Fitting an antibody to a bacterial recombinase family protein

The surface this antibody covers is a patchwork: an acidic loop with exposed leucines lies beside helices that carry both charged and nonpolar side chains. It belongs to a bacterial recombinase family protein, and the binder is an Fv, a pair of heavy and light variable domains. All binding outcomes here are computed from predicted structures, with nothing measured.

Target: MADTKSSRVIGYACEDEEIALQVDALRNEGVSIIYMEKNDDLDLRPELDRCLASLTDGDTLIVYGIDRIAKSVRDFITVAVMASGLGASIRSLTQPVDTSGPAGALLVKVLKEVVALEERTLNGPLTERAVS

Starting design: VH: EVQLQQSGPELVQPGASVKISCKTSGYTFTRHRMHWVKQSHGKSLEWIGGIKPKNGKTSYKQSFKDKATLTVDKSSSTAYMELNSLTSEDSAVYYCATSKYEYWGQGTLVTVSA VL: DILLTQSPAILSVSPGERVSFSCRASQSILFNLHWFQQRINGSPRLLIEYVRVSVSGIPSRFSGSGSGTDFTLTINSVESEDIADYYCQQRYDLPLTFGSGTKLEIK

Here is the predicted structure of the unmutated complex.
Amino acid sequence: MADTKSSRVIGYACEDEEIALQVDALRNEGVSIIYMEKNDDLDLRPELDRCLASLTDGDTLIVYGIDRIAKSVRDFITVAVMASGLGASIRSLTQPVDTSGPAGALLVKVLKEVVALEERTLNGPLTERAVS
Amino acid sequence: EVQLQQSGPELVQPGASVKISCKTSGYTFTRHRMHWVKQSHGKSLEWIGGIKPKNGKTSYKQSFKDKATLTVDKSSSTAYMELNSLTSEDSAVYYCATSKYEYWGQGTLVTVSA
Amino acid sequence: DILLTQSPAILSVSPGERVSFSCRASQSILFNLHWFQQRINGSPRLLIEYVRVSVSGIPSRFSGSGSGTDFTLTINSVESEDIADYYCQQRYDLPLTFGSGTKLEIK
């Protein structure tokens, strides 16, 4: 194979009032493809599903902002873990969030621990709360 | 602490209607879609539909489109499901659940007297 | 509609054994497969999202695998508190659907 597949930069965008802004920013990063979600009102994200399934080792998934790929910290962790399990990373263009390398791995690990702590101390397991 | 507190059990006659409430607390109600799920006696879970509290937009499983009506009251952070023209096939436990199904109500038993 | 077929209907195992739950989709749902536990008289509880991502607070003995149409939930060492019904769910396409469930019994 003369043309070996190198690490790709892949875009994911939501079709909202800022779609042109998102697409322009993603194209300026040199993305090879943009997965564009048409409607998130139903909590269905088929283009994100296709995007995540397409990821391979070394790929970088770029979003304009974290809020375009996640609706909560837990949701972001889920997407980041899925990408990491496929050898890929996630980067935001408008926040200092990048899951690549040792710093990115630490970021995800810390987020997991913070969410776990929040669940134990604020929401608690049902068996350990005084009234659960 | 996130809680979804549903209204109590209903014993109703065939042909009647029932309105089940799901009062939420511990999170921002308008940021999360609410789903409703039916579980018939000892059976699997069946999705009825969902509603986005921010704008009231709904989607329904086709078989429930003429059976169920989903609404919300943003001021009380409460979601509602109304079931109409009840038959014995509507006897079940009904759950509300948040958009990622991470939090569920305790369930509301509806019994349609045969 | 996307049909999720769970097998077997009942699993009966001894404490400490490894157990696996099967879920098969009637068409590819990529990774959009989720697992729930429901204890007797309880509400469903989300265990795992997107095949293998554990929800915070779920014991590490629970894990998931699979892709496309064939998915597995595994408990690597069953405990008595795991007695429950287990359901898979897809969120790939409307209507959202659940599997028929597998009941776990402890001998």

Binder residues carry H: for the heavy chain or L: for the light chain, and target residues have no prefix. Numbering runs sequentially along each chain. Each variant is made from, and compared with, the working design, meaning the best one so far.

L:L30, in CDR-L1, rests against D49, R50 and A53. Does L:L30->E compromise recognition of the target?

Result: No, predicted recognition is about the same, and the leucine stays. The glutamate only grazes those residues, which suggests that close packing here contributes little.

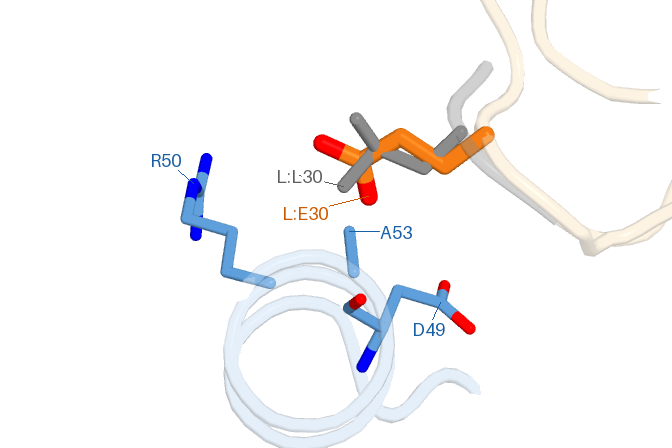
L:L30->E beside D49, R50 and A53, with the old side chain gray, the new one orange and target residues blue. Here and below, any dashes link polar atoms that lie close in one sampled model; the description keeps to bonds found in a majority of the models.

H:E102, in CDR-H3, lies against R74 and forms a salt bridge with it. If we introduce H:E102->L, should we expect the binder to improve?

Result: No, expect no meaningful change, so the working design stands. Leucine still touches R74 but cannot pair with its charge, and H:K100 stops packing against D75. The salt bridge appears dispensable in this setting.

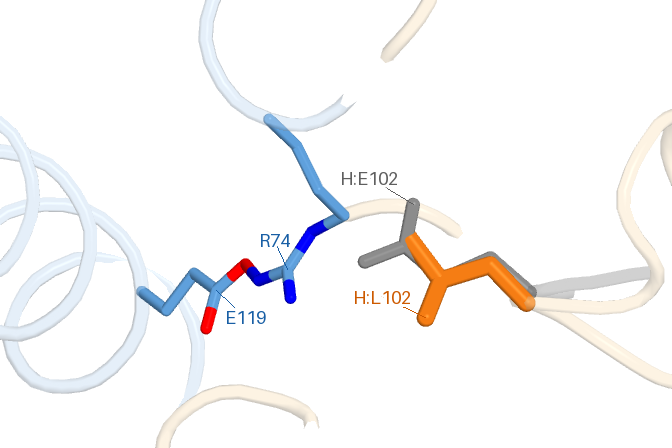
H:E102->L with target residues R74 and E119.

L:R52, in CDR-L2, leans on M82. What happens to binding in the L:R52->F variant?

Result: It is predicted to go up, and the substitution is carried forward. Phenylalanine keeps M82 and also reaches G85, although H:K100 loses its packing against D75. Glycine has no side chain and leaves a shallow spot on a helix, which a flat ring probably covers better than a flexible, charged arginine.

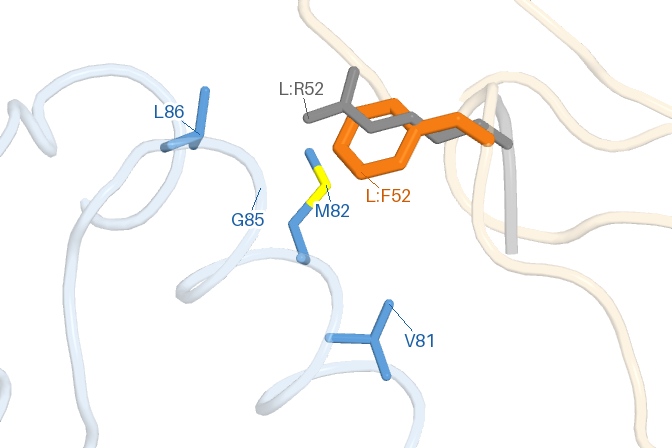
L:R52->F with V81, M82, G85 and L86.

H:R33, in CDR-H1, hydrogen-bonds to the backbone of D41 and lies against L42 and D43. A quick check on H:R33->W: gain, loss, or wash?

Result: A large predicted gain, and tryptophan joins the working design. It spreads across D41, L42 and D43, with a backbone hydrogen bond to D43. Elsewhere, H:H35 gains a hydrogen bond to the L42 backbone and L:L96 meets L44, while H:K57 loses packing against D41, as do L:N32 and L:Y92 against D49. The broad indole ring may seat this loop better, even though the loop's acidity would seem to invite arginine.

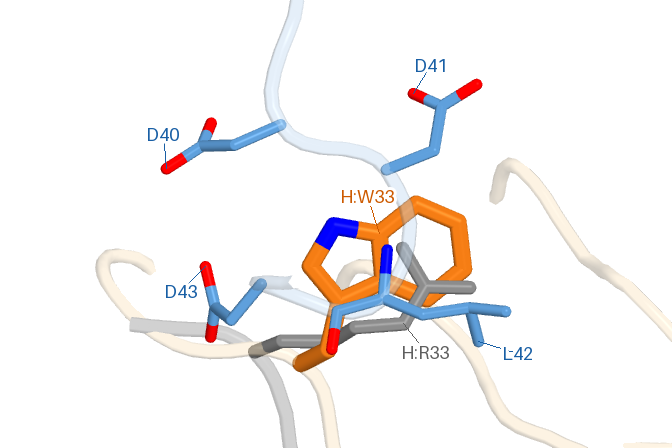
H:R33->W with D40, D41, L42 and D43.

H:W33 now covers D41 through D43, while L:R91, in CDR-L3, only brushes L44. Does a variant with H:W33->F and L:R91->W bind less or more avidly than the working design?

Result: Less avidly, by prediction, and neither substitution is kept. The binder shifts, and phenylalanine lacks the D41 contact and the backbone bond to D43. H:H35 loses its bond to L42, and H:H32 and H:S99 stop packing against K71 and D43, respectively, though L:N32 regains packing against D49. The smaller ring may hold the loop less well, but either substitution could be responsible.

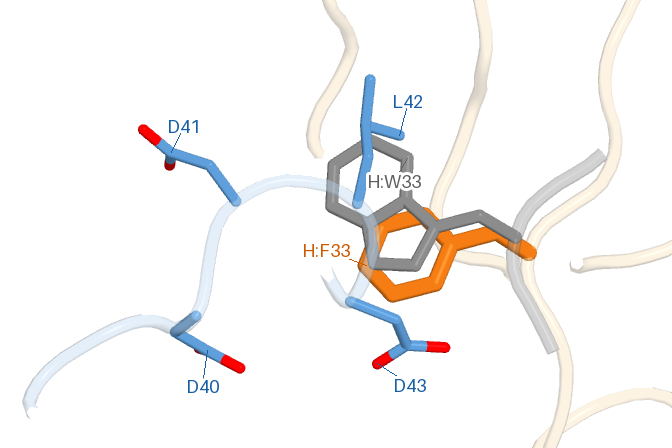
H:W33->F with D40, D41, L42 and D43.

In the working design, H:K52 of CDR-H2 sits near the like-charged K71, and H:E102 rests on R74. Do H:K52->D and H:E102->D together compromise recognition?

Result: No, predicted recognition improves, and both are carried forward. H:D52 has no lasting target contact and H:D102 only skims R74. H:K57 returns to packing against D41, while L:L94 leaves L44. Relief of the repulsion between the lysines is a plausible reason, although neither substitution is tested alone.

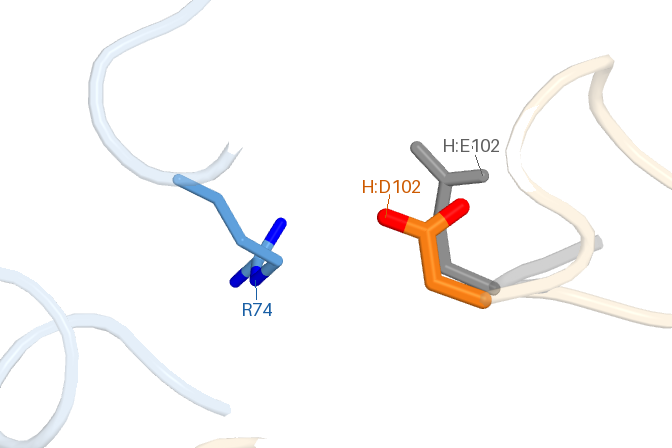
H:E102->D with R74.

L:F31, in CDR-L1, sits on a nonpolar patch formed by A53, M82 and L86. If we introduce L:F31->Y, should we expect an improvement?

Result: No, expect much the same binding, and phenylalanine stays. Tyrosine keeps A53 and L86 but loses M82, while R74 gains packing from H:D102 and a salt bridge from the framework residue L:E49. The patch seems to accept either ring.

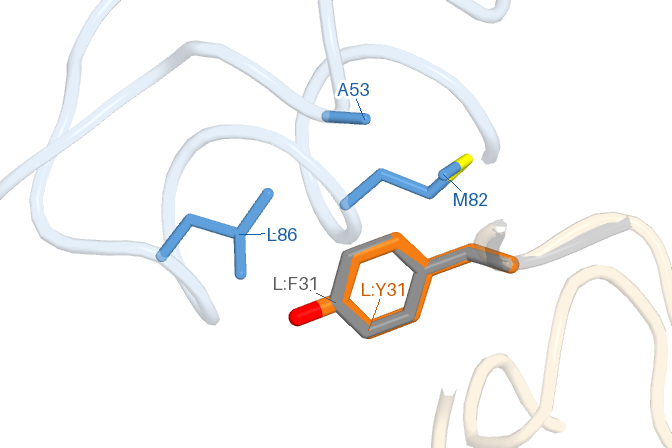
L:F31->Y with A53, M82 and L86.

H:Y101, in CDR-H3, makes no consistent target contact, and L:F31 still touches A53, M82 and L86. What happens to binding when H:Y101->F accompanies L:F31->Y?

Result: It is predicted to stay put, and neither is adopted. H:F101 also finds no steady partner, L:Y31 covers the same patch as before, and H:H35 loses its hydrogen bond to L42. Removing one hydroxyl and adding another apparently has little net effect.

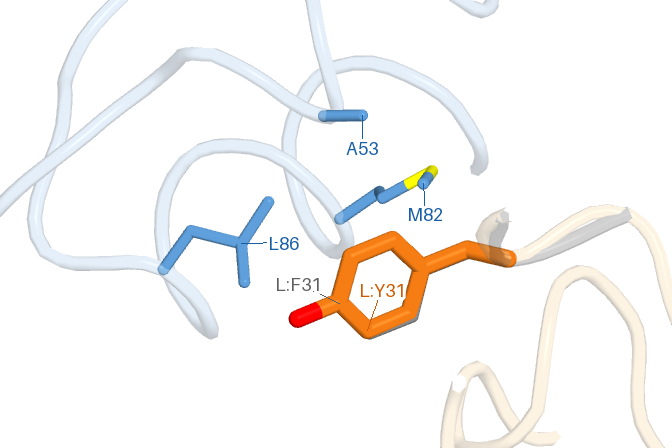
The L:F31->Y substitution of this pair, with A53, M82 and L86.

L:F52 lies over M82 and G85. Is L:F52->Y a gain, a loss, or a wash?

Result: A predicted wash, so phenylalanine remains. Tyrosine preserves the packing and adds a hydrogen bond to the M82 backbone. H:D102 moves against R74, and L:F31 loses M82. A new hydrogen bond often just replaces one to water, which may be why this one brings no clear benefit.

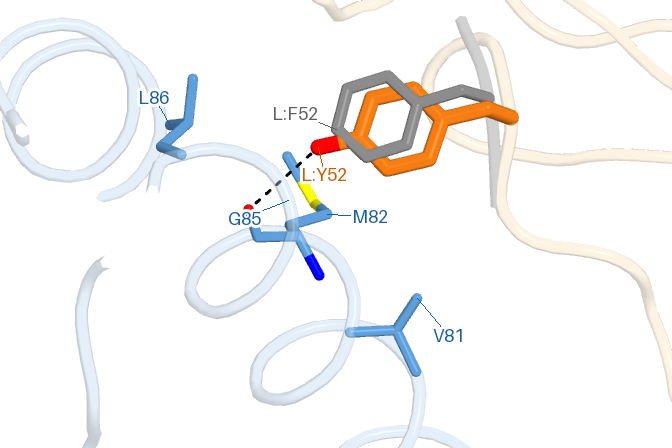
L:F52->Y with V81, M82, G85 and L86.

H:K57, in CDR-H2, touches D41 and forms a salt bridge with it, while H:S99, in CDR-H3, touches and hydrogen-bonds to D43. Would a variant with H:K57->R and H:S99->D bind less or more avidly?

Result: Less avidly in the model, and the pair is dropped. H:R57 keeps the salt bridge without the packing. H:D99 pairs with K71 but puts a negative charge beside D43. H:W33 loses its hold on D43 and H:H32 leaves K71, although L:N32 and L:L94 gain packing against D49 and L44. Repulsion at D43 is a likely cause, but its effect is not isolated.

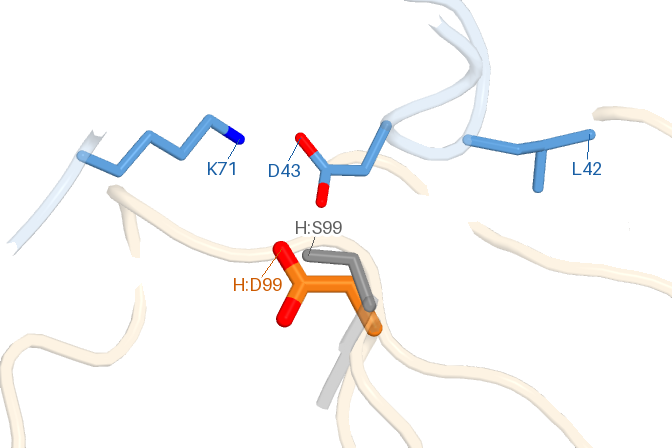
H:S99->D with L42, D43 and K71.

H:W33 covers the acidic loop, H:D102 skims R74, L:F31 sits on the nonpolar patch, and L:N32 hydrogen-bonds to D49. Does combining H:W33->R, H:D102->E, L:F31->K and L:N32->L compromise recognition?

Result: Yes, predicted recognition is severely compromised, and the working design stands. The variant cannot be placed reliably on the target, so its contacts are unknown. Losing the indole, bringing a charge to a nonpolar patch and removing a hydrogen-bonding amide could all contribute.

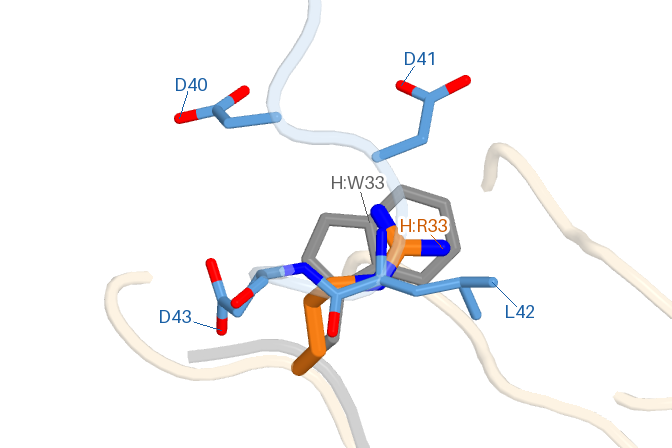
H:W33->R with D40, D41, L42 and D43, the variant overlaid on the earlier design's pose.

H:H32, in CDR-H1, touches K71, and H:K100, in CDR-H3, pairs with D75 while lying near the like-charged R45. L:F31 contacts A53, M82 and L86, and L:L94, in CDR-L3, meets L42. If we introduce H:H32->Y, H:K100->N, L:F31->Y and L:L94->A, should we expect the binder to improve?

Result: Yes, improvement is expected, and all four are carried forward. H:Y32 keeps K71 and adds hydrogen bonds to S72 and D75. H:N100 only brushes R74 and D75, L:A94 only brushes L42 and L44, and L:Y31 keeps its patch. Packing also appears between H:R31 and K71, H:D102 and R74, and L:N32 and D49. The new hydrogen bonds and reduced repulsion near R45 may explain the gain. No single substitution can take the credit, though L:F31->Y alone makes little difference.

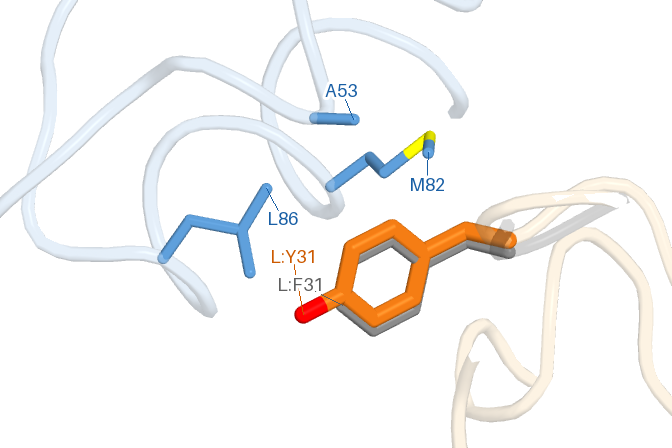
L:F31->Y, one of this variant's substitutions, with A53, M82 and L86.

In CDR-L2, L:Y50 rests on T78 and M82, and L:F52 now spans M82, G85 and L86. What happens to binding with L:Y50->R and L:F52->L?

Result: It is predicted to go down, so both rings stay. L:R50 trades its helix contacts for a salt bridge with D49 and packing against the target's L52, coming close to the positive R45. The binder's L:L52 reaches only M82, and H:Y32 loses its bonds to S72 and D75. Together, the substitutions probably uncover too much of the helix around M82.

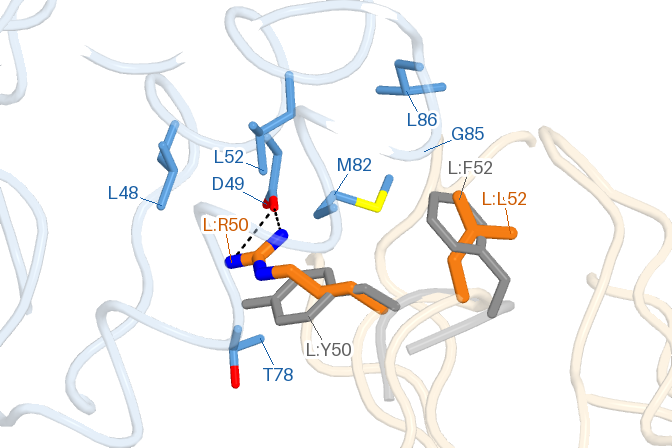
L:Y50->R and L:F52->L with target residues L48, D49, L52, T78, M82, G85 and L86.

L:R91 makes only glancing contact with L44. A quick check on L:R91->P: gain, loss, or wash?

Result: A large predicted loss, and arginine stays. No dependable binding arrangement emerges, and the slight contact with L44 does not explain why. The arginine may support the shape of CDR-L3 or its fit against the heavy chain.

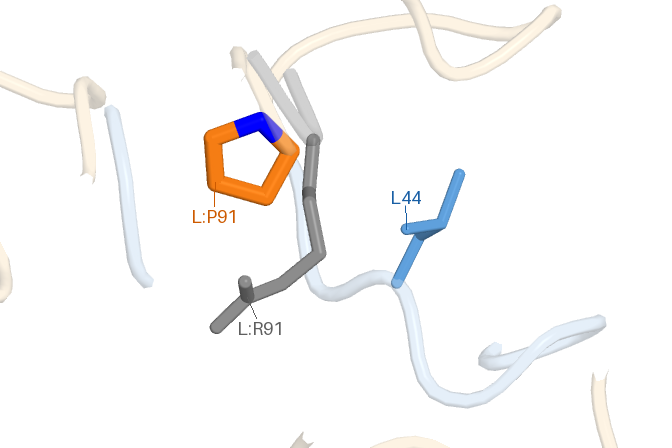
L:R91->P with L44, the variant overlaid on the earlier design's pose.

H:W33 lies across D41, L42 and D43, and L:Y92, in CDR-L3, rests against D49. Does a variant with H:W33->Y and L:Y92->E bind less or more avidly than the working design?

Result: Far less avidly, by prediction, and both are discarded. The modelled complex is too uncertain to supply contacts. Tyrosine may cover the loop less fully, and glutamate may repel D49, but these possibilities cannot be separated.

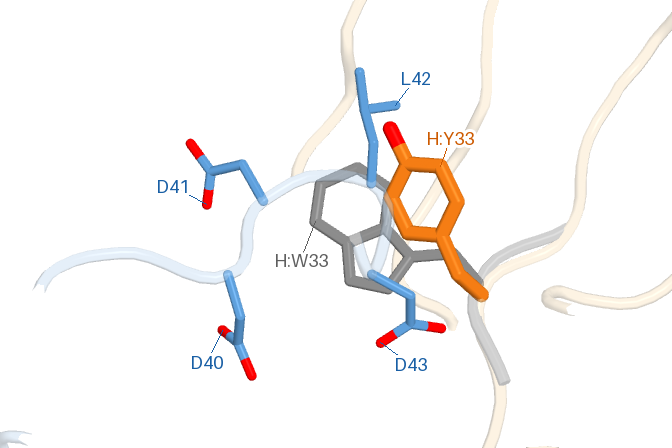
H:W33->Y with D40, D41, L42 and D43, the variant overlaid on the earlier design's pose.

L:R91 still sits at the fringe of L44. Does L:R91->Q compromise recognition of the target?

Result: Yes, predicted recognition falls sharply, with no trustworthy placement of the binder, and arginine is retained. Glutamine lacks proline's backbone restrictions, so those cannot explain both losses. Arginine's length or charge probably matters in a way its target contacts do not reveal.

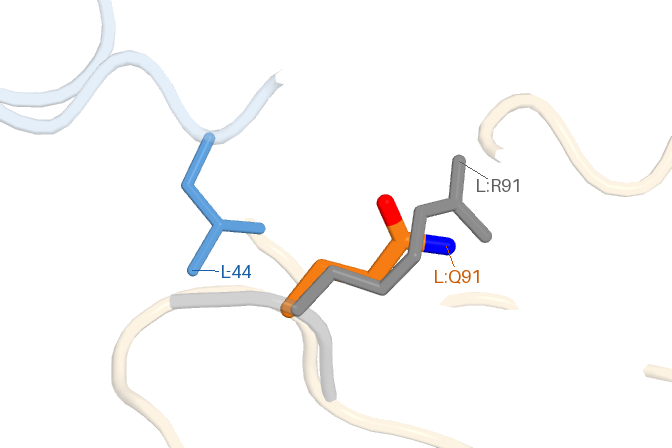
L:R91->Q with L44, the variant overlaid on the earlier design's pose.

H:W33 packs along D41, L42 and D43 and has its backbone hydrogen bond to D43. If we introduce H:W33->R alone, should we expect the binder to improve?

Result: No, expect a decline, and tryptophan stays. Arginine retains those contacts and adds a salt bridge with D43 and hydrogen bonds to the D40 and D41 backbones. However, it sits near the positive K71, H:H35 loses its hold on L42, and H:Y32 loses its bond to S72. These costs to the surroundings seem to outweigh the extra polar contacts.

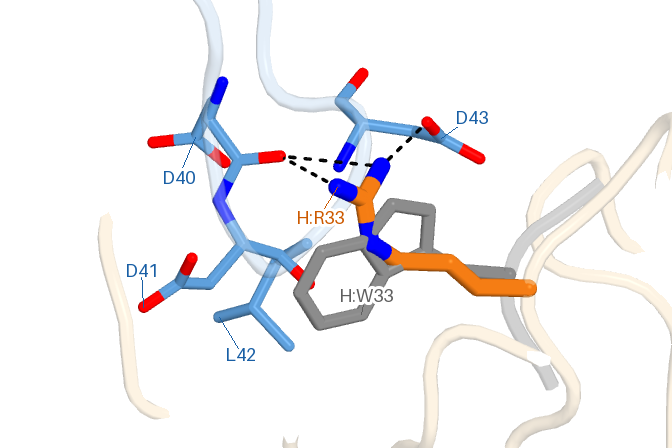
H:W33->R with D40, D41, L42 and D43.

The best design overall carries H:H32->Y, H:R33->W, H:K52->D, H:K100->N, H:E102->D, L:F31->Y, L:R52->F and L:L94->A. Its interface is modelled with confidence, and it is predicted to bind far better than the starting design.

Final design: VH: EVQLQQSGPELVQPGASVKISCKTSGYTFTRYWMHWVKQSHGKSLEWIGGIDPKNGKTSYKQSFKDKATLTVDKSSSTAYMELNSLTSEDSAVYYCATSNYDYWGQGTLVTVSA VL: DILLTQSPAILSVSPGERVSFSCRASQSILYNLHWFQQRINGSPRLLIEYVFVSVSGIPSRFSGSGSGTDFTLTINSVESEDIADYYCQQRYDAPLTFGSGTKLEIK

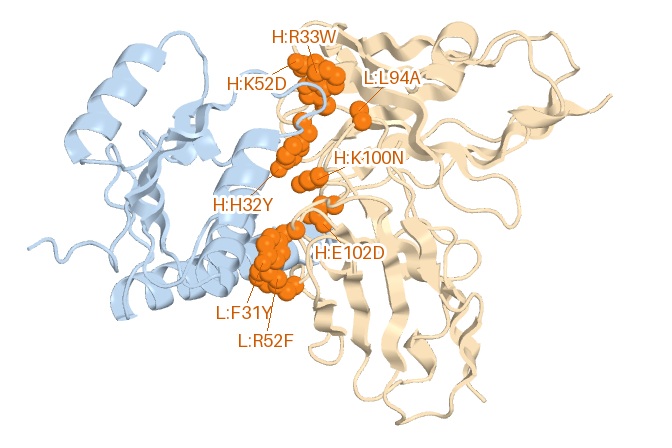
The whole final complex, with the target pale blue, the binder pale orange and side chains that differ from the start as orange spheres.

What does this target want from a binder? At the loop from D41 to L44, the predictions favor tryptophan at H:33, the largest gain from a single substitution. Around it, H:H35 bonds to the L42 backbone, H:K57 pairs with D41, and the small, neutral H:S99 bonds to D43. Near K71, R74 and D75, they favor tyrosine at H:32, aspartate at H:102 and the removal of lysines at H:52 and H:100, though each of these is supported only in combination.

On the helical surface around M82, the predictions favor aromatic side chains: phenylalanine or tyrosine at L:52 and L:31, alongside L:Y50. They also favor keeping arginine at L:91, however little of the target it touches. They argue against arginine at H:33 and, less directly, against smaller rings there, acids facing D43 or D49, and charged replacements for the rings over M82.